# Shaping a minibinder against a DUF1090 protein

A glycine lies exposed on one helix of the target, a DUF1090 domain-containing protein from Enterobacteriaceae. With no side chain, it leaves a hollow where a partner can come close to the backbone, amid leucines and charged residues.

Target sequence: MNKSTYVLAGIVALVPFFSARAATGCEAKRQEIKQQINLAQSYGNEHRVVGLQKALSELNANCTDDRLRLEREADVRKKEQKVEERRQELAEAKADGREDKIRKKQEKLEEAQDELTEAKNILNK

The starting binder is a helical design of 63 residues: QSLVEAILEATGGNFDAAFEALLEHFEREVRESKDEDFMDILDRYLASYDEFYAKYAEYEAQQ

The predicted pose of the binder on its target:
Amino acid sequence: MNKSTYVLAGIVALVPFFSARAATGCEAKRQEIKQQINLAQSYGNEHRVVGLQKALSELNANCTDDRLRLEREADVRKKEQKVEERRQELAEAKADGREDKIRKKQEKLEEAQDELTEAKNILNK
Amino acid sequence: QSLVEAILEATGGNFDAAFEALLEHFEREVRESKDEDFMDILDRYLASYDEFYAKYAEYEAQQ
């Protein structure tokens, strides 16, 4: 998702295990943007420097760990509700006995479970 | 049509004006977002800015 991966490739290889690091959430994004600014300055790309400095300024003003945690907790709850909905749909398909419906609902449940796992991973970063 | 393309059309291909319009759009989204995650707004802005730079580089190469 981040097109600055080149920055990146040599440095980013050093950060494969995000779940245990102190630099997560707002602080992790702050460090990422600061590194992108340093690279843009080294290439003399003034427009990119200005745009990244604006991003950093808004991040500092708008990203606090409390706000981010509340938003992520809400997303986890939404995904939990979706998983429960998919479980009920699968149970209905099993009661109906149609194999094609059962397979389809199993796939939807697995998708929802993956989304919940990702939301929980994001919350604990 | 991407946001960057729309801004460039609205500014008549003036890249300095388009850049300022992109910054203003980002500021407005931050101020006026209702339920949207700030990180999603920020990631969209960063992606838009990367697209903007790519188009600027293409334009300069054709001059």
């Amino acid at each position: 998702m981040n097109k600055s991966t080149y920055v990146l490739a040599g440095i980013v290889a050093l950060v494969p295990f995000f779940s245990a690091r102190a630099a997560t959430g707002c602080e992790a994004k702050r460090q990422e943007i600061k590194q992108q600014i340093n690279l843009a300055q080294s290439y003399g790309n003034e427009h990119r420097v200005v745009g990244l400095q604006k991003a950093l300024s808004e991040l500092n003003a708008n990203c606090t760990d409390d706000r981010l945690r509340l938003e992520r907790e809400a997303d986890v709850r939404k995904k939990e509700q979706k998983v429960e909905e998919r479980r009920q749909e699968l149970a209905e398909a099993k009661a109906d006995g149609r194999e094609d419906k059962i397979r389809k609902k199993q796939e939807k449940l697995e998708e929802a479970q993956d989304e919940l796992t990702e939301a929980k991973n994001i919350l604990n970063k | 049509q991407s946001l960057v393309e729309a801004i460039l059309e609205a500014t008549g291909g003036n890249f300095d004006a388009a850049f300022e319009a992109l910054l203003e759009h980002f500021e407005r989204e931050v101020r006026e977002s209702k339920d949207e995650d700030f990180m999603d707004i920020l990631d969209r802005y960063l992606a838009s800015y990367d697209e903007f730079y790519a188009k600027y580089a293409e334009y300069e190469a054709q001059q």

All structures and outcomes described here are computed predictions, plausible but untested by experiment.

At the start, the binder's third helix supplies most of the interface. Its Y45 and Y49 lie over that glycine, target G51, while its F38, M39 and L42 gather around target L59. Binder D43 and D50 form salt bridges with target K29 and R48, respectively. From the binder's second helix, L23, F26 and E27 meet target K54. Each trial alters the best design so far, called the incumbent, and is judged against it.

## Trial 1: F38→A

The predicted effect of F38→A is strongly negative. In the incumbent, the phenylalanine rests against target E58, L59, N62 and C63. With alanine, the binder can no longer be placed reliably on the target. A methyl group probably leaves too much of this patch uncovered.

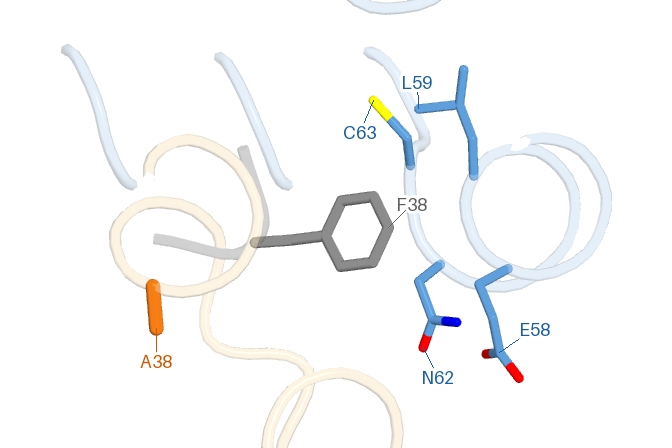
F38→A, with the variant laid onto the earlier design's pose near target E58, L59, N62 and C63; the old side chain is gray, the new one orange and the target's residues blue. In every panel, a dashed line is a polar contact in that particular model; the discussion ignores those that don't recur across predictions.

## Trial 2: D37→G

With D37→G, the design is expected to be a much stronger binder. The aspartate, in the loop before the third helix, holds a negative charge close to target E71, whereas glycine only grazes that residue. The backbone of binder F38 and M39 now hydrogen-bonds to E71, and M39 shifts from target L59 to L68.

Removing the repulsion, perhaps helped by glycine's flexibility, seems to let E71 approach the start of the helix, where free backbone NH groups suit a carboxylate. This variant becomes the incumbent.

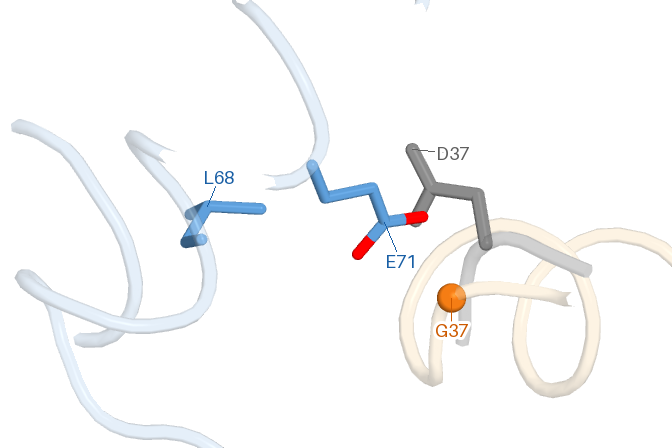
D37→G, shown with target L68 and E71.

## Trial 3: F38→A + D40→S

Together, F38→A + D40→S have a large negative predicted effect. The incumbent's F38 covers the patch around target L59, and its D40 hydrogen-bonds through the backbone to target E71, despite their like charges. The variant has no dependable bound arrangement. Losing the ring could account for this, as in trial 1, so the serine's own effect is unknown.

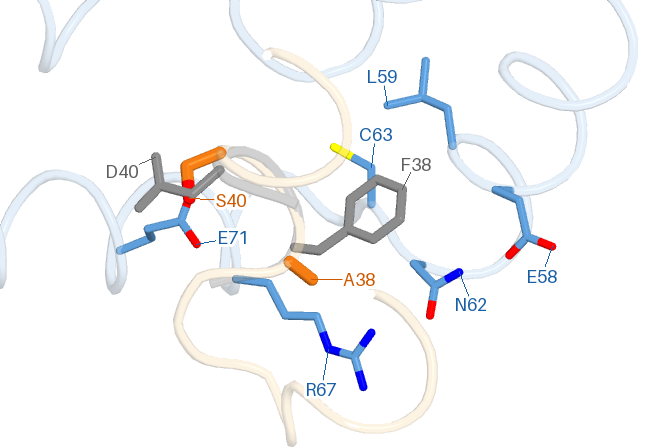
F38→A + D40→S, shown with target E58, L59, N62, C63, R67 and E71.

## Trial 4: D43→Y

D43→Y is expected to give a much weaker binder. The aspartate on the third helix forms a salt bridge with target K29; tyrosine leans on that lysine but cannot balance its charge. Binder L42 also loses touch with K29, and binder F38 with target C63. New contacts, including a backbone hydrogen bond from binder D35 to target R67, apparently fail to make up for the charge pair and the lost packing.

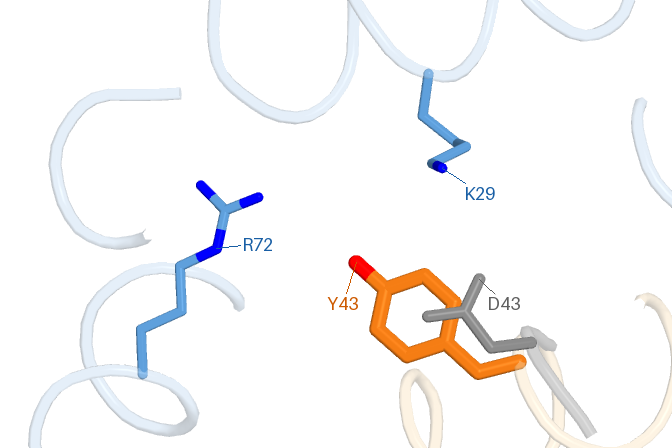
D43→Y, shown with target K29 and R72.

## Trial 5: F38→Y

For F38→Y, the predicted effect is sharply negative. Tyrosine adds only a hydroxyl to the ring that sits against target E58, L59, N62 and C63, yet the model finds no convincing complex. The site may lack room for that group or a hydrogen-bond partner for it, though there are no trustworthy new contacts to confirm either idea.

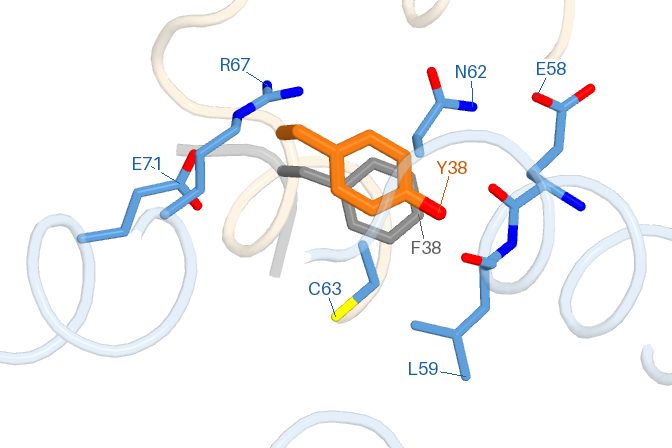
F38→Y, shown with target E58, L59, N62, C63, R67 and E71.

## Trial 6: V30→Q

A weaker binder is expected from V30→Q. This valine on the second helix only brushes target E58 and N62, and glutamine just brushes E58. Farther away, binder Y45 loses its hydrogen bond to the backbone of target G51, while binder L46 gains contact with target I33. The local contacts do not explain the result; a small shift in how the helices sit is one possibility.

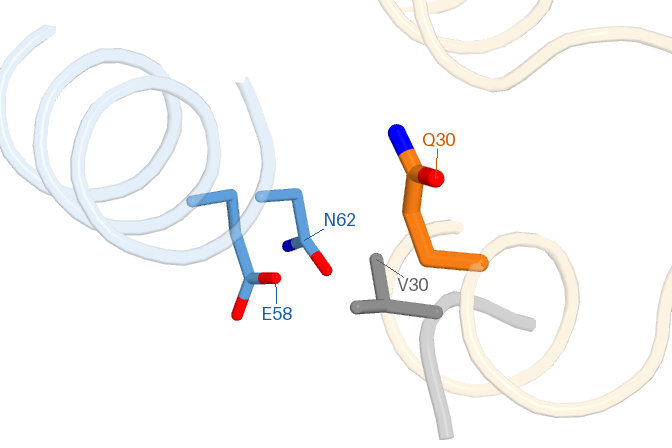
V30→Q, shown with target E58 and N62.

## Trial 7: L42→H

The replacement L42→H has a strongly negative predicted effect. Leucine reaches from the third helix to target K29, A55 and L59. Histidine keeps A55 and L59 and even hydrogen-bonds to the A55 backbone, but binder Y49 loses its bonds to the backbone of target H47 and R48, and binder F38 leaves target C63. A polar ring probably fits this greasy spot poorly enough to disturb the interface in both directions.

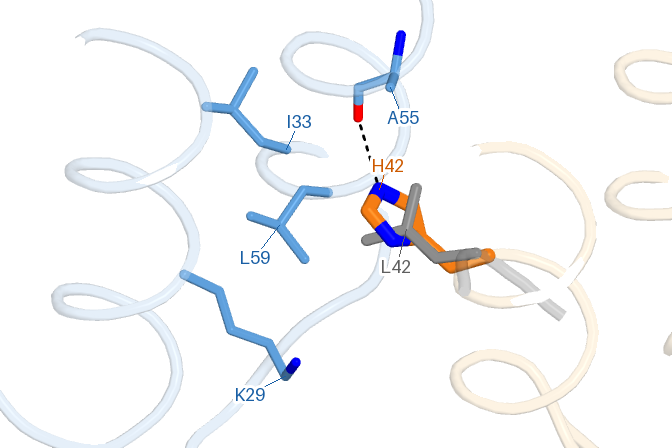
L42→H, shown with target K29, I33, A55 and L59.

## Trial 8: F38→A + Y49→F

The variant carrying F38→A + Y49→F is expected to be a far weaker binder. It lacks both the ring beside target L59 and the hydroxyl with which binder Y49 bonds to the backbone of target H47 and R48, and its placement is uncertain. Since F38→A is damaging alone, this says little about phenylalanine at position 49.

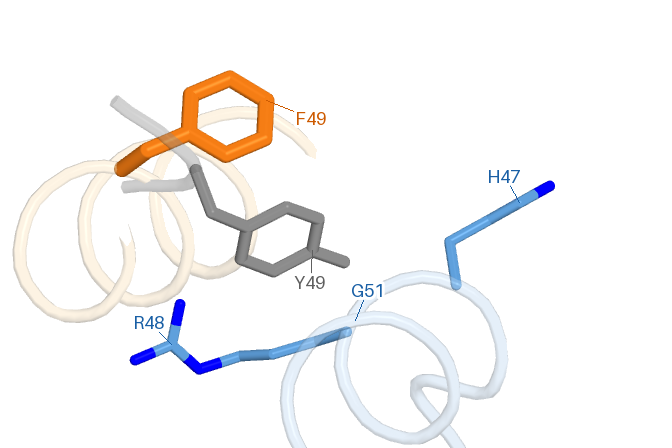
Y49→F, with the variant laid onto the earlier design's pose near target H47, R48 and G51.

## Trial 9: F19→I + Y53→D

The predicted effect of F19→I + Y53→D is positive. On the binder's second helix, F19 touches target V50 and G51, whereas isoleucine makes no lasting contact. On the third, Y53 lies against target N45 and hydrogen-bonds to it, whereas aspartate forms a salt bridge with target R48. Binder Y49 gains packing against target H47 and loses its bond to the R48 backbone.

The added charge pair is a plausible source of the gain, but neither replacement is tested alone. Both pass into the new incumbent.

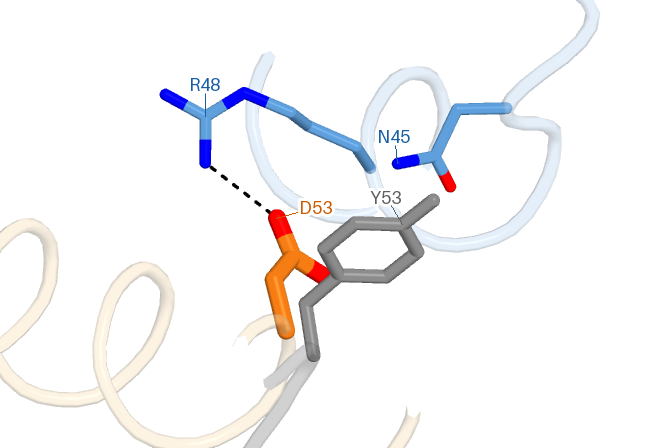
Y53→D, shown with target N45 and R48.

## Trial 10: Y49→L

Y49→L leaves predicted binding about the same. Tyrosine bonds to the backbone of target H47 and lies over H47, R48 and G51; leucine settles against target G51 and L52. Among other shifts, binder D53 trades its salt bridge with R48 for a hydrogen bond to target N45, and binder F38 loses its backbone bond to target E71. The new contacts may roughly offset the losses. The incumbent keeps its tyrosine.

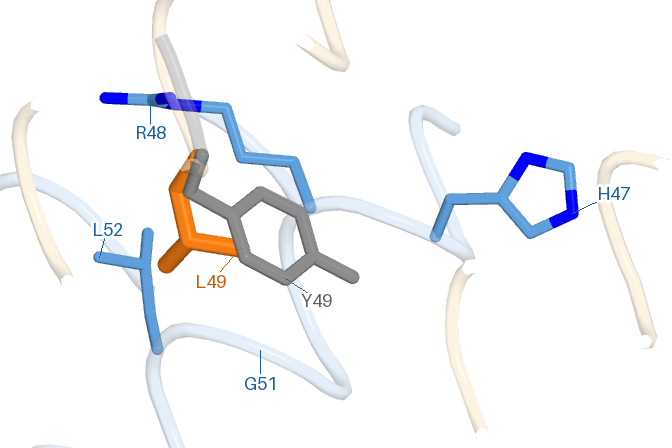
Y49→L, shown with target H47, R48, G51 and L52.

## Trial 11: F38→P

F38→P is expected to make a much weaker binder. No reliable complex emerges to compare with phenylalanine's packing around target L59 and its backbone bond to target E71. Proline has neither an aromatic ring nor a backbone NH, so it probably forfeits both roles.

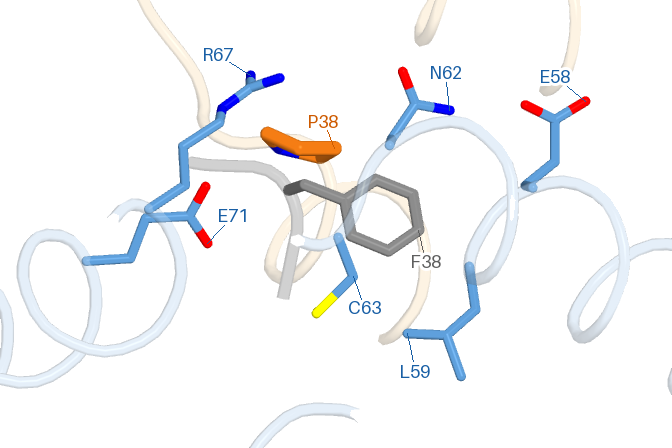
F38→P, shown with target E58, L59, N62, C63, R67 and E71.

## Trial 12: E36→Q + F38→L

Combining E36→Q + F38→L gives a large negative predicted effect. Binder E36 is a loop residue with no consistent target contact, while F38 fills the patch from target E58 to C63. The model cannot settle on a position for the variant. Suspicion falls on the leucine, which is hydrophobic but smaller and not flat, although a contribution from the glutamine cannot be excluded.

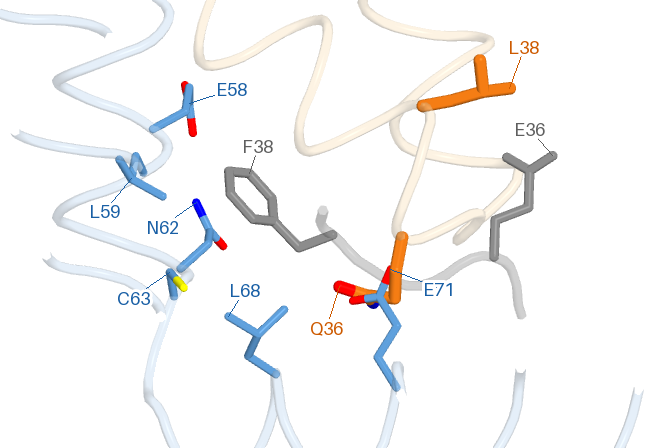
E36→Q + F38→L, with the variant laid onto the earlier design's pose near target E58, L59, N62, C63, L68 and E71.

## Trial 13: F38→R + D53→L

With F38→R + D53→L, a far weaker binder is expected. The first replacement puts a flexible, charged chain where the ring meets target L59, and the second removes the acid paired with target R48. How this variant would sit is unresolved. Either change could hurt, though the result matches every other variant lacking F38.

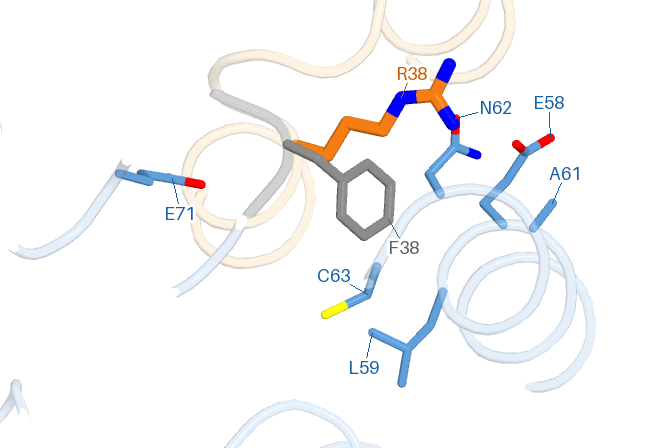
F38→R, with the variant laid onto the earlier design's pose near target E58, L59, A61, N62, C63 and E71.

## Trial 14: D50→N

D50→N has a negative predicted effect. The third-helix aspartate forms a salt bridge with target R48, which asparagine reduces to a neutral hydrogen bond. Binder D53 picks up a bond to target N45, without rescuing the design. Because aspartate and asparagine are nearly the same shape, the comparison suggests that charge itself matters here.

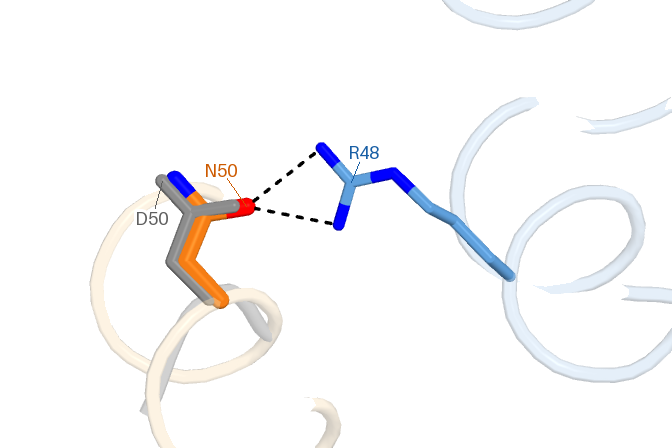
D50→N, shown with target R48.

## Trial 15: D40→H

After D40→H, the design is expected to be a stronger binder. Aspartate, near the start of the third helix, bonds to target E71 through its backbone. Histidine keeps that bond, rests against target E71 and D75, and hydrogen-bonds to D75. Binder D53 also gains contact with target H47.

An acidic patch probably prefers a ring that can donate a hydrogen bond to yet another negative charge. The histidine is carried forward in the new incumbent.

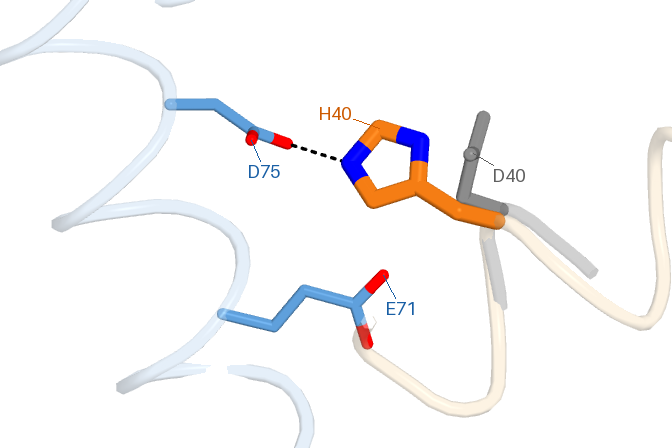
D40→H, shown with target E71 and D75.

## Trial 16: Y49→L

On this incumbent, the predicted effect of Y49→L is roughly neutral. Leucine gives up tyrosine's packing and hydrogen bond at target H47, keeps G51 and adds L52. Binder D16 gains a hydrogen bond to H47 as binder D53 loses its hold on that residue. As in trial 10, nonpolar packing seems able to stand in for the tyrosine's contacts, and the incumbent is unchanged.

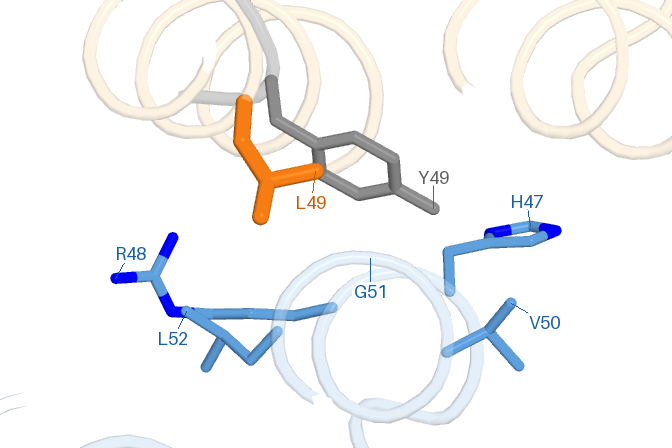
Y49→L, shown with target H47, R48, V50, G51 and L52.

## The final design and what the target wants

The best design is the incumbent from trial 15. It carries F19→I + D37→G + D40→H + Y53→D, has a confidently modelled interface, and is expected to be a much stronger binder than the start.

Final sequence: QSLVEAILEATGGNFDAAIEALLEHFEREVRESKDEGFMHILDRYLASYDEFDAKYAEYEAQQ

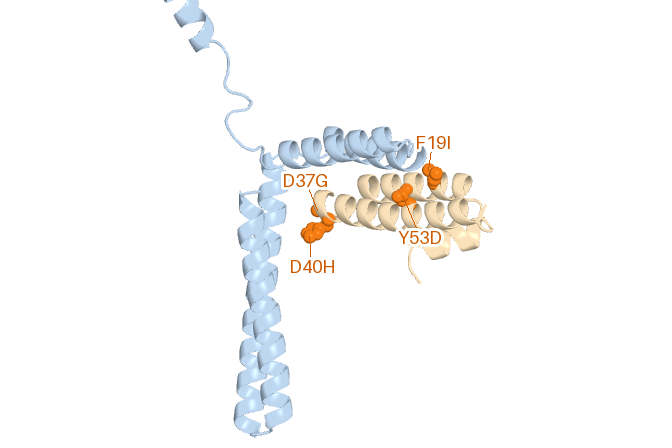
The whole final complex, with the target pale blue, the binder pale orange and the side chains that differ from the start as orange spheres.

The predictions favor a nonpolar core built on binder F38 and L42, which cover the surface around target L59. Every variant without F38 fares far worse; alanine, tyrosine and proline each do so alone, while leucine and arginine appear only alongside other replacements. Histidine is a poor substitute for L42. Over target G51, binder position 49 accepts tyrosine or leucine. Binder Y45 on G51, M39 on target K29 and L68, and L23, F26 and E27 on target K54 also line the interface, but are never varied.

Around that core, the predictions favor complementary charge. Target K29 and R48 are best met by aspartates at binder positions 43 and 50, and possibly 53, whose benefit is not separated from that of F19→I. The acidic patch of target E71 and D75 prefers glycine at binder position 37 and histidine at 40, with the nearby backbone free to bond to E71. The predictions argue against acids facing that patch, neutral replacements for binder D43 or D50, glutamine at binder position 30 and, most consistently, giving up the phenylalanine at 38.